Student: The target is a DUF1877 family protein: MSLGVHFAIDAETADRLLAAADDDEVAALVEEIEEEGIGVGHCDTDKAWDAIHRSLTDGYLGYAKGFYPLNAVILGGVQLHEGEDYIVSLLTPDRVRDVADAMADVDREALKAGYDRIDVEDYGPNFGDEDFAYTWANFTDLVVFFRQAADAGSHVIFTVGQ

The starting binder is this nanobody, numbered sequentially along its chain: EVQLVESGGGLVQPGGSLRLSCAASGYTVSSYYNGWYRQAPGKGREFVAAISDSGKTYYADSVKGRFTISRDNSKNTVYLQMNSLRAEDTAVYYCAAADGYVAYYEYWGQGTQVTVSS

Modelled complex:
């Protein structure tokens, strides 16, 4: 049950994350962002981040596959947490703009084509039309989030517990 | 069948220029996402530049301002103009293409060597 959240954050907060000494500091800073609202916004994609990443890349949850900028929507940023139990992926403002621009070109048919090539055995039993409708709805929310973050000149982090 | 053939690599001095070409067959370059990636010895493959089917361009921070991606639809060819070359640009350069807006299917060339050395 892994719930994905994107946060738009300012440069000072991003610098603190990049300067963190270890995973515990990264996690504490993310918790501070979540609880104190020191970012400029957030977008919950719930469980849909998994299928979104797969649909935009090669059908798997890899960090190194797919093409930039769409491979950076979920997992393809700078990885700030090294342990396997938590993911924190950072995008700089220029990359946020690139991602927002690329996402604007992805319509429902394009995302469906990527979704349809997902390996069902690896992804799980929810695969199907209802799961795609859920995936698409969350993707459209994320498109709006990235456009707003890009216009604000924000950094973005993606976070998920595994 | 899709094929991508790179050319234009070679040895060049720092500050020099090269133009890489990627001749495509089996698809129309204006209908696909096309990109350049590079791999230096002992390193992973990294993004360099891309041009979407709509003509939007994207660049890695390390090459922005120095490299320009373009395409010539009449020759079905994608180009990478590389100016102000530096030693860290030394790598095998691969052109890549994706069917559709997302990385639905990936196609890769065989690569061309670029060496920047004084």

Tutor: All the structures and binding effects here come from computation, not from measurement.

Student: The first round is p.Glu106Tyr. In the binder's CDR3, Glu106 hydrogen-bonds to the backbone of target Gly66 and rests against Phe67. Does the mutation improve binding?

Tutor: No, predicted binding stays about the same, so the starting design remains the incumbent. Tyr106 lies against target Asp58 and Phe67, and the added packing may simply offset the lost hydrogen bond.

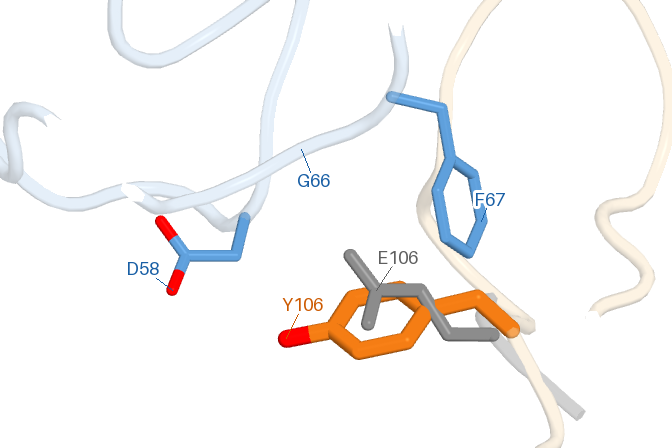
Binder p.Glu106Tyr, with the old side chain gray, the new one orange, and target Asp58, Gly66 and Phe67 blue. Only one of the repeated predictions is pictured each time, with dashes for its possible hydrogen bonds; the text counts only contacts that most of the models share.

Student: Also in CDR3, Ala98 touches target Phe67, and Tyr101 touches target Asp105. What's the likely effect of p.Ala98Thr + p.Tyr101Asn?

Tutor: Likely a large loss in binding, so both are dropped. The binder can no longer be placed reliably. Both new side chains are small and polar and may pack poorly, but their effects can't be separated.

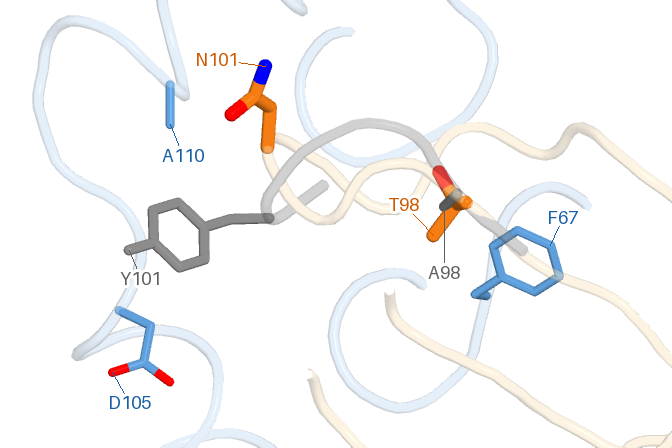
Binder p.Ala98Thr + p.Tyr101Asn with target Phe67, Asp105 and Ala110.

Student: Ser52 in CDR2 has no consistent contact with the target. What consequence does p.Ser52His have?

Tutor: Predicted binding becomes much weaker, and serine stays. No dependable bound structure emerges. A ring may crowd this part of the loop, though the contacts don't explain the loss.

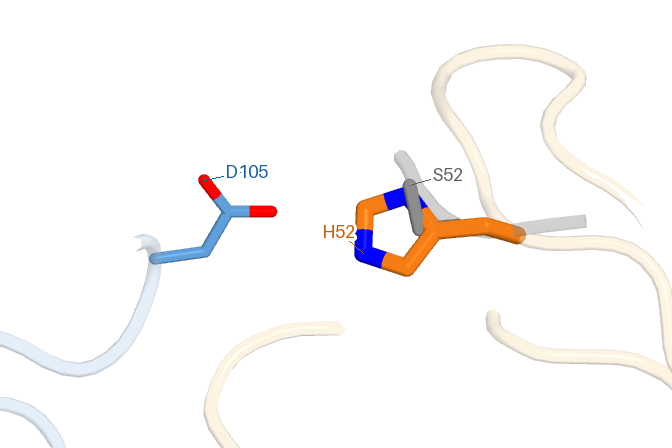
Binder p.Ser52His with target Asp105.

Student: Tyr59 in CDR2 grazes target Asp98, while Val102 in CDR3 sits against target Leu56 and Val106. Does p.Tyr59Lys + p.Val102Phe help?

Tutor: No, it is predicted to bind far worse, and the incumbent stands. The binder's placement becomes uncertain. Phenylalanine may be too bulky for that hydrophobic patch, but the lysine could also be responsible.

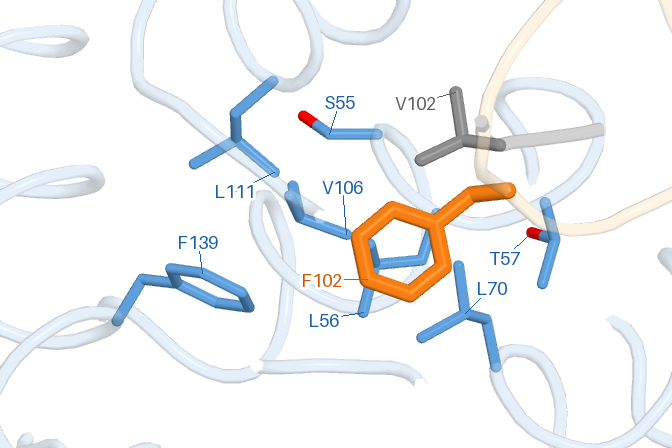
Binder p.Val102Phe, overlaid on the earlier design's pose, with target residues including Leu56, Leu70 and Val106.

Student: Ala103 in CDR3 contacts target Phe67. What should we expect from p.Ala103Arg?

Tutor: Likely a large loss in binding, so it is set aside. There is no trustworthy complex to inspect. A long, positive side chain may lack room here, or be repelled by nearby target Arg117.

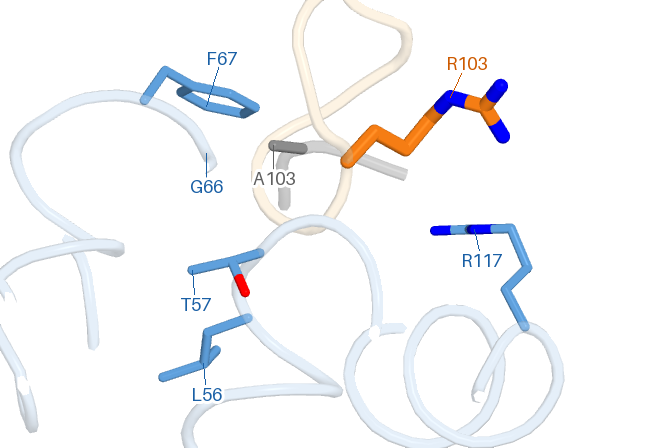
Binder p.Ala103Arg with target residues including Phe67 and Arg117.

Student: Tyr33 in CDR1 lies against target Phe67 and hydrogen-bonds to the backbone of Tyr68. Binder Val102 touches target Leu56 and Val106. What does p.Tyr33Phe + p.Val102Ile do to binding?

Tutor: Computed binding becomes much weaker, and neither is kept. The binder has no clear docking position. One mutation removes a hydrogen-bonding hydroxyl and the other adds bulk, and this round can't tell which matters.

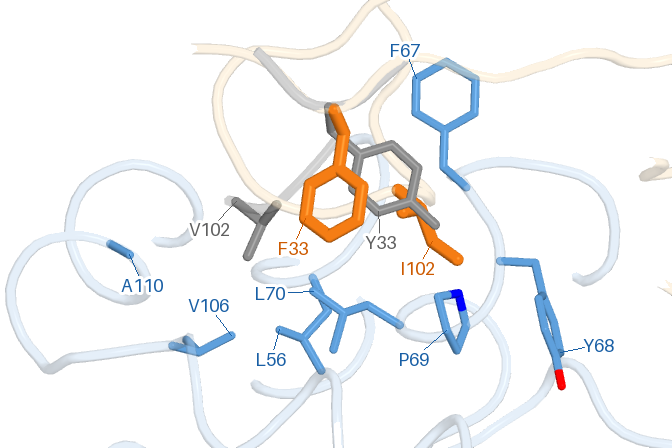
Binder p.Tyr33Phe + p.Val102Ile, overlaid on the earlier design's pose, with target residues including Leu56, Phe67 and Tyr68.

Student: Back to binder Glu106, with its backbone bond to target Gly66 and its contact with Phe67. Does p.Glu106Ser make it bind better?

Tutor: Yes, predicted binding goes up, and this becomes the incumbent. Ser106 still touches target Phe67 but loses the hydrogen bond. A small neutral residue may fit more easily, since removing the charge with bulky tyrosine brings no gain.

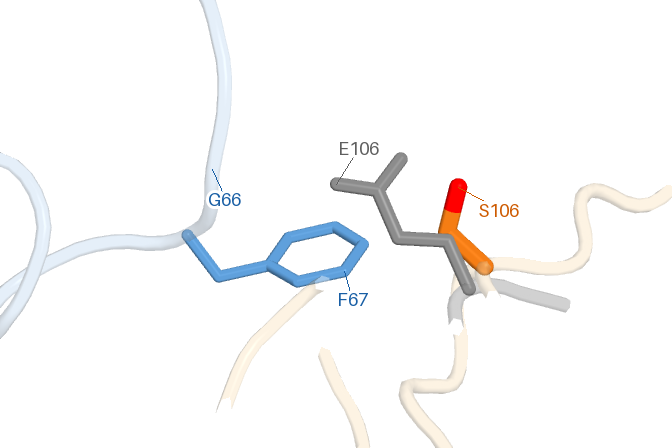
Binder p.Glu106Ser with target Gly66 and Phe67.

Student: Binder Tyr59 only brushes target Asp98. What's the likely effect of p.Tyr59Phe?

Tutor: Likely no real change, so the incumbent keeps tyrosine. Phe59 makes no lasting target contact, and the hydroxyl seems to contribute little.

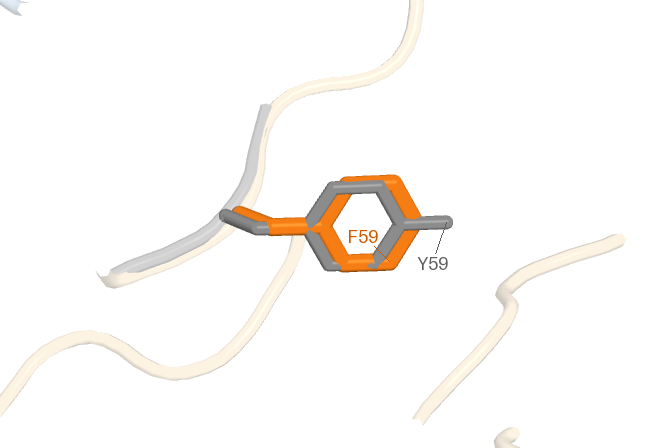
Binder p.Tyr59Phe, with no target residue near enough to draw.

Student: Its CDR2 neighbor Tyr58 lies across target Tyr68, Pro69 and Asp98. What consequence does p.Tyr58Asn + p.Tyr59Phe have?

Tutor: Modelled binding becomes much weaker, and the pair is rejected. No reliable arrangement is found. Because p.Tyr59Phe alone is neutral, p.Tyr58Asn is the probable cause, perhaps because asparagine can't cover the surface that the ring does.

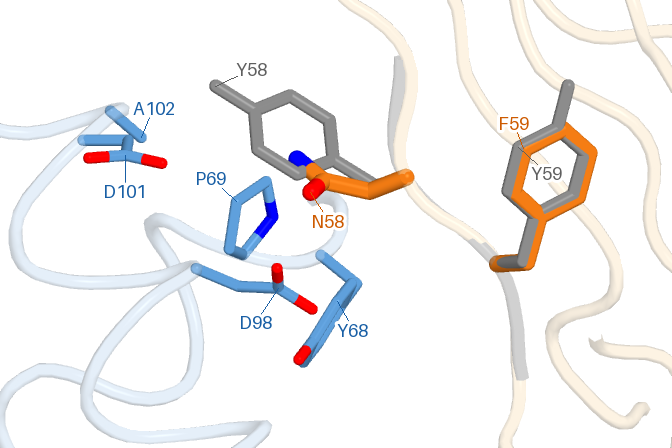
Binder p.Tyr58Asn + p.Tyr59Phe, overlaid on the earlier design's pose, with target residues including Tyr68, Pro69 and Asp98.

Student: In this incumbent's model, binder Tyr33 has no stable target contact. Does p.Tyr33Phe alone improve binding?

Tutor: No, it is predicted to bind far worse, so Tyr33 stays. The complex becomes ill-defined. The incumbent's contacts don't explain that, but the starting design's hydrogen bond to the target Tyr68 backbone suggests a role for the hydroxyl.

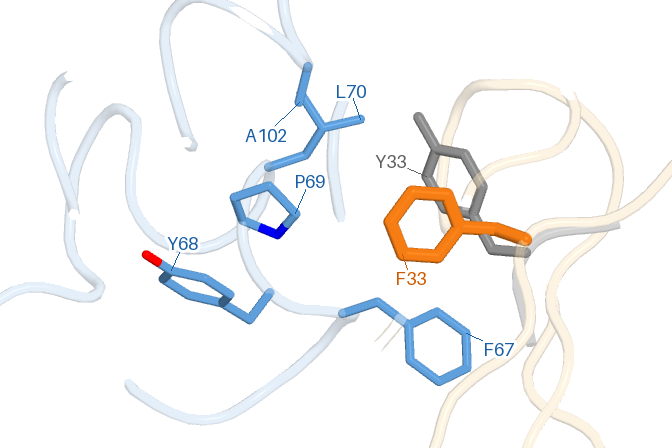
Binder p.Tyr33Phe with target residues including Phe67, Tyr68 and Pro69.

Student: Binder Tyr59 skims target Asp98, and binder Ser106 touches target Phe67. What's likely with p.Tyr59Leu + p.Ser106Thr?

Tutor: Likely a large loss in binding, leaving the incumbent unchanged. The binder's position is again unresolved. Position 59 may need a ring to support its loop, or threonine's branch may fit badly at 106.

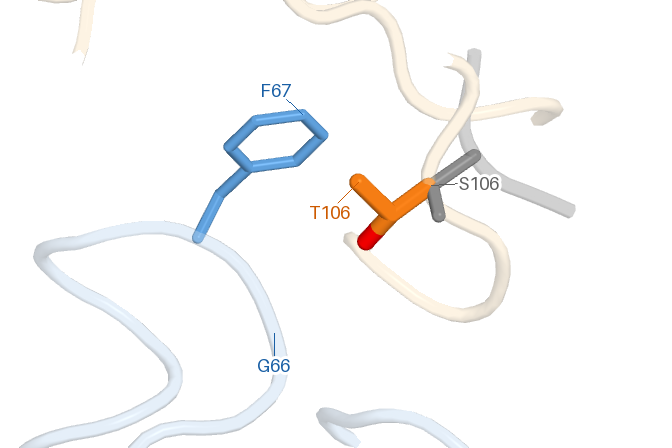
Binder p.Ser106Thr with target Gly66 and Phe67.

Student: Binder Ala98 touches target Phe67, and binder Tyr101 now rests on target Leu70 and Ala110. How does p.Ala98Leu + p.Tyr101Val affect binding?

Tutor: Predicted binding becomes stronger, and both join Ser106 in the incumbent. Leu98 meets target Phe67, and Val101 meets target Asp105 and Val106. The binder's Ala103 backbone gains a hydrogen bond to target Arg117, while binder Lys56 and Ala96 lose their packing against target Asp105 and Phe67, respectively. Hydrophobic side chains seem to suit these sites better than the earlier polar pair, though neither mutation can take sole credit.

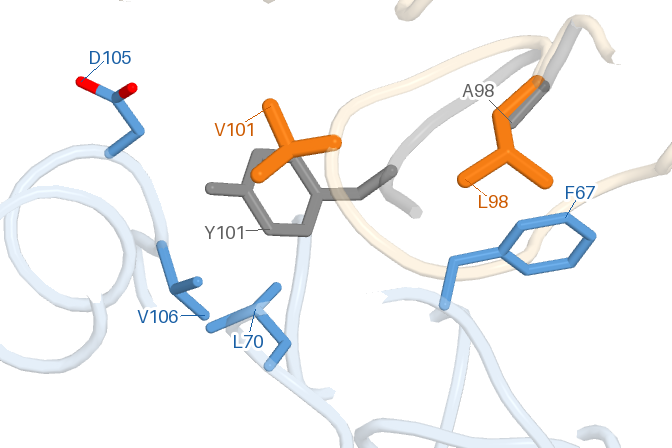
Binder p.Ala98Leu + p.Tyr101Val, with the old binder overlaid on the new pose, and target Phe67, Leu70, Asp105 and Val106.

Student: Ser54 in CDR2 hydrogen-bonds to target Asp105, and binder Val102 now contacts target Leu56. Does p.Ser54Arg + p.Val102Ile bind better?

Tutor: No, it is expected to bind worse, and it isn't kept. Yet Arg54 packs against target Asp105 and forms a salt bridge with it, and Ile102 reaches target Ser55, Leu56, Val106 and Ala110. Binder Asp53 also no longer sits close to the like charge of target Asp105. These contacts look favorable and don't account for the loss.

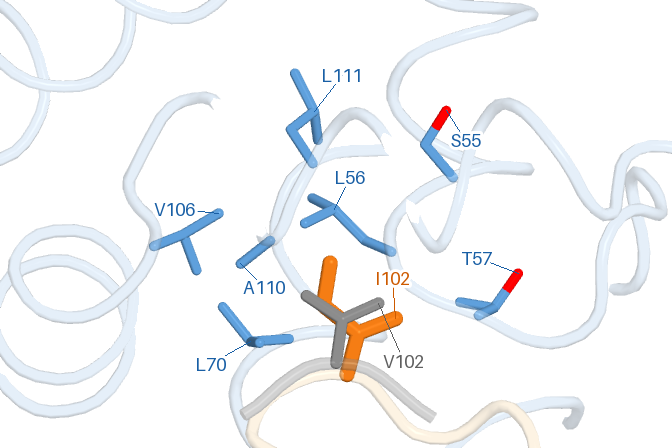
Binder p.Val102Ile with target residues including Ser55, Leu56, Val106 and Ala110.

Student: In the incumbent, Tyr33 again touches target Phe67 and bonds to the Tyr68 backbone. Tyr104 in CDR3 leans on target Arg117. What's the likely effect of p.Tyr33Phe + p.Tyr104Lys?

Tutor: Likely a large loss in binding, so both tyrosines stay. Phe33 only just reaches target Tyr68 and Pro69, Lys104 hardly meets target Arg117, and binder Ser54 loses its bond to target Asp105. Given the earlier result, p.Tyr33Phe could be enough, so any cost of putting lysine near arginine is uncertain.

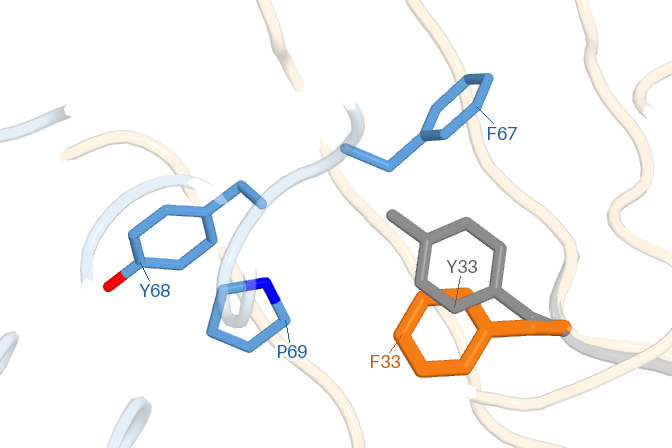
Binder p.Tyr33Phe with target Phe67, Tyr68 and Pro69.

Student: Binder Tyr58 still covers target Tyr68, Pro69 and Asp98. What consequence does p.Tyr58Phe have?

Tutor: Computed binding becomes much weaker, and the incumbent holds. No convincing complex forms in the model. A ring alone appears insufficient, and the hydroxyl may suit the polar surroundings, although no hydrogen bond to the target is seen.

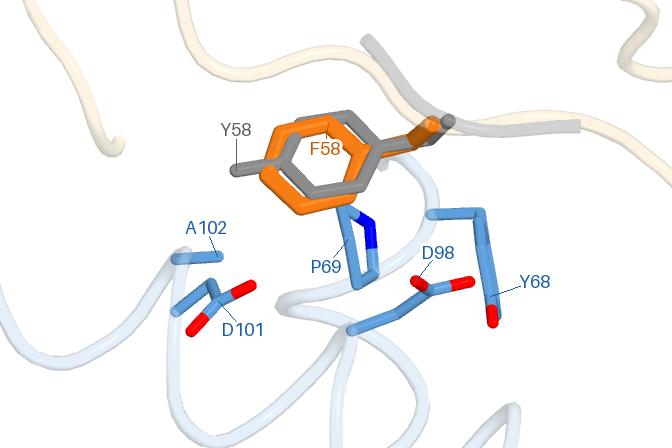
Binder p.Tyr58Phe with target residues including Tyr68, Pro69 and Asp98.

Student: Asp53 in CDR2 sits near target Asp105, another negative charge. Binder Ala103 touches target Phe67 and bonds to Arg117 through its own backbone. Does p.Asp53Ser + p.Ala103Gly improve binding?

Tutor: Yes, predicted binding goes up greatly, making this the incumbent. Ser53 has no persistent target contact, and Gly103 keeps the bond to target Arg117 while giving up the Phe67 contact. Serine may relieve repulsion and glycine may let CDR3 settle, but their shares are unknown.

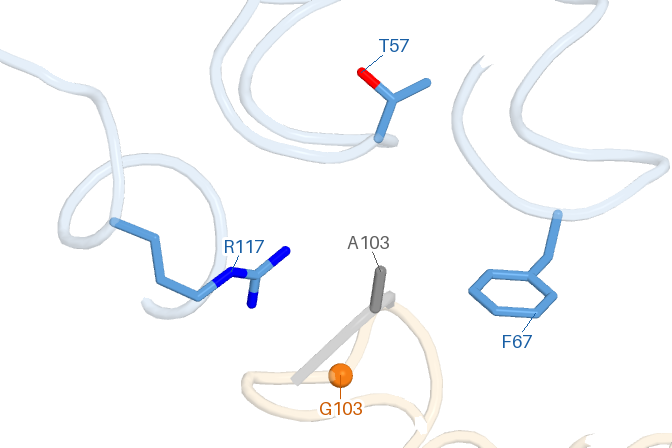
Binder p.Ala103Gly with target Thr57, Phe67 and Arg117.

Student: Which design is best overall?

Tutor: The one carrying p.Asp53Ser + p.Ala98Leu + p.Tyr101Val + p.Ala103Gly + p.Glu106Ser, predicted to bind far better than the start: EVQLVESGGGLVQPGGSLRLSCAASGYTVSSYYNGWYRQAPGKGREFVAAISSSGKTYYADSVKGRFTISRDNSKNTVYLQMNSLRAEDTAVYYCAALDGVVGYYSYWGQGTQVTVSS

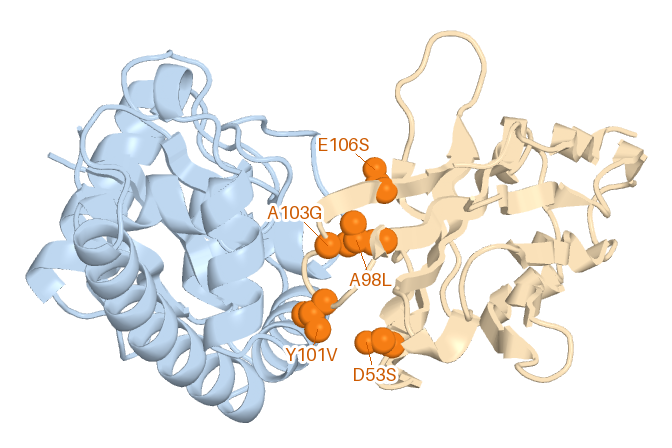
The final complex, with the target pale blue, the binder pale orange, and side chains that differ from the start as orange spheres.

Student: So what does this target want from a binder?

Tutor: The predictions favor surrounding target Phe67 with binder Tyr33, Tyr37, Leu98, Ser106 and Trp108. Both tyrosines hydrogen-bond to the backbone of target Tyr68, a residue that binder Phe47 and Tyr58 also pack against. Binder Val101 and Val102 give compact hydrophobic contacts around target Val106, while the binder's Gly103 backbone and Tyr104 ring meet target Arg117. Among the target's acidic residues, Asp105 pairs with binder Ser54 and Lys56, and Asp94 with binder Lys64. The roles of Lys56 and the framework residues rest on modelled contacts alone.

The clearest predicted preferences in the binder are tyrosine at 33 and 58, where even phenylalanine is costly, and serine at 106. Aliphatic residues at 98 and 101 are favored as a pair, as is neutral Ser53 with Gly103. The predictions argue against bulky residues such as histidine at 52 or arginine at 103, and against assuming that more contacts mean tighter binding.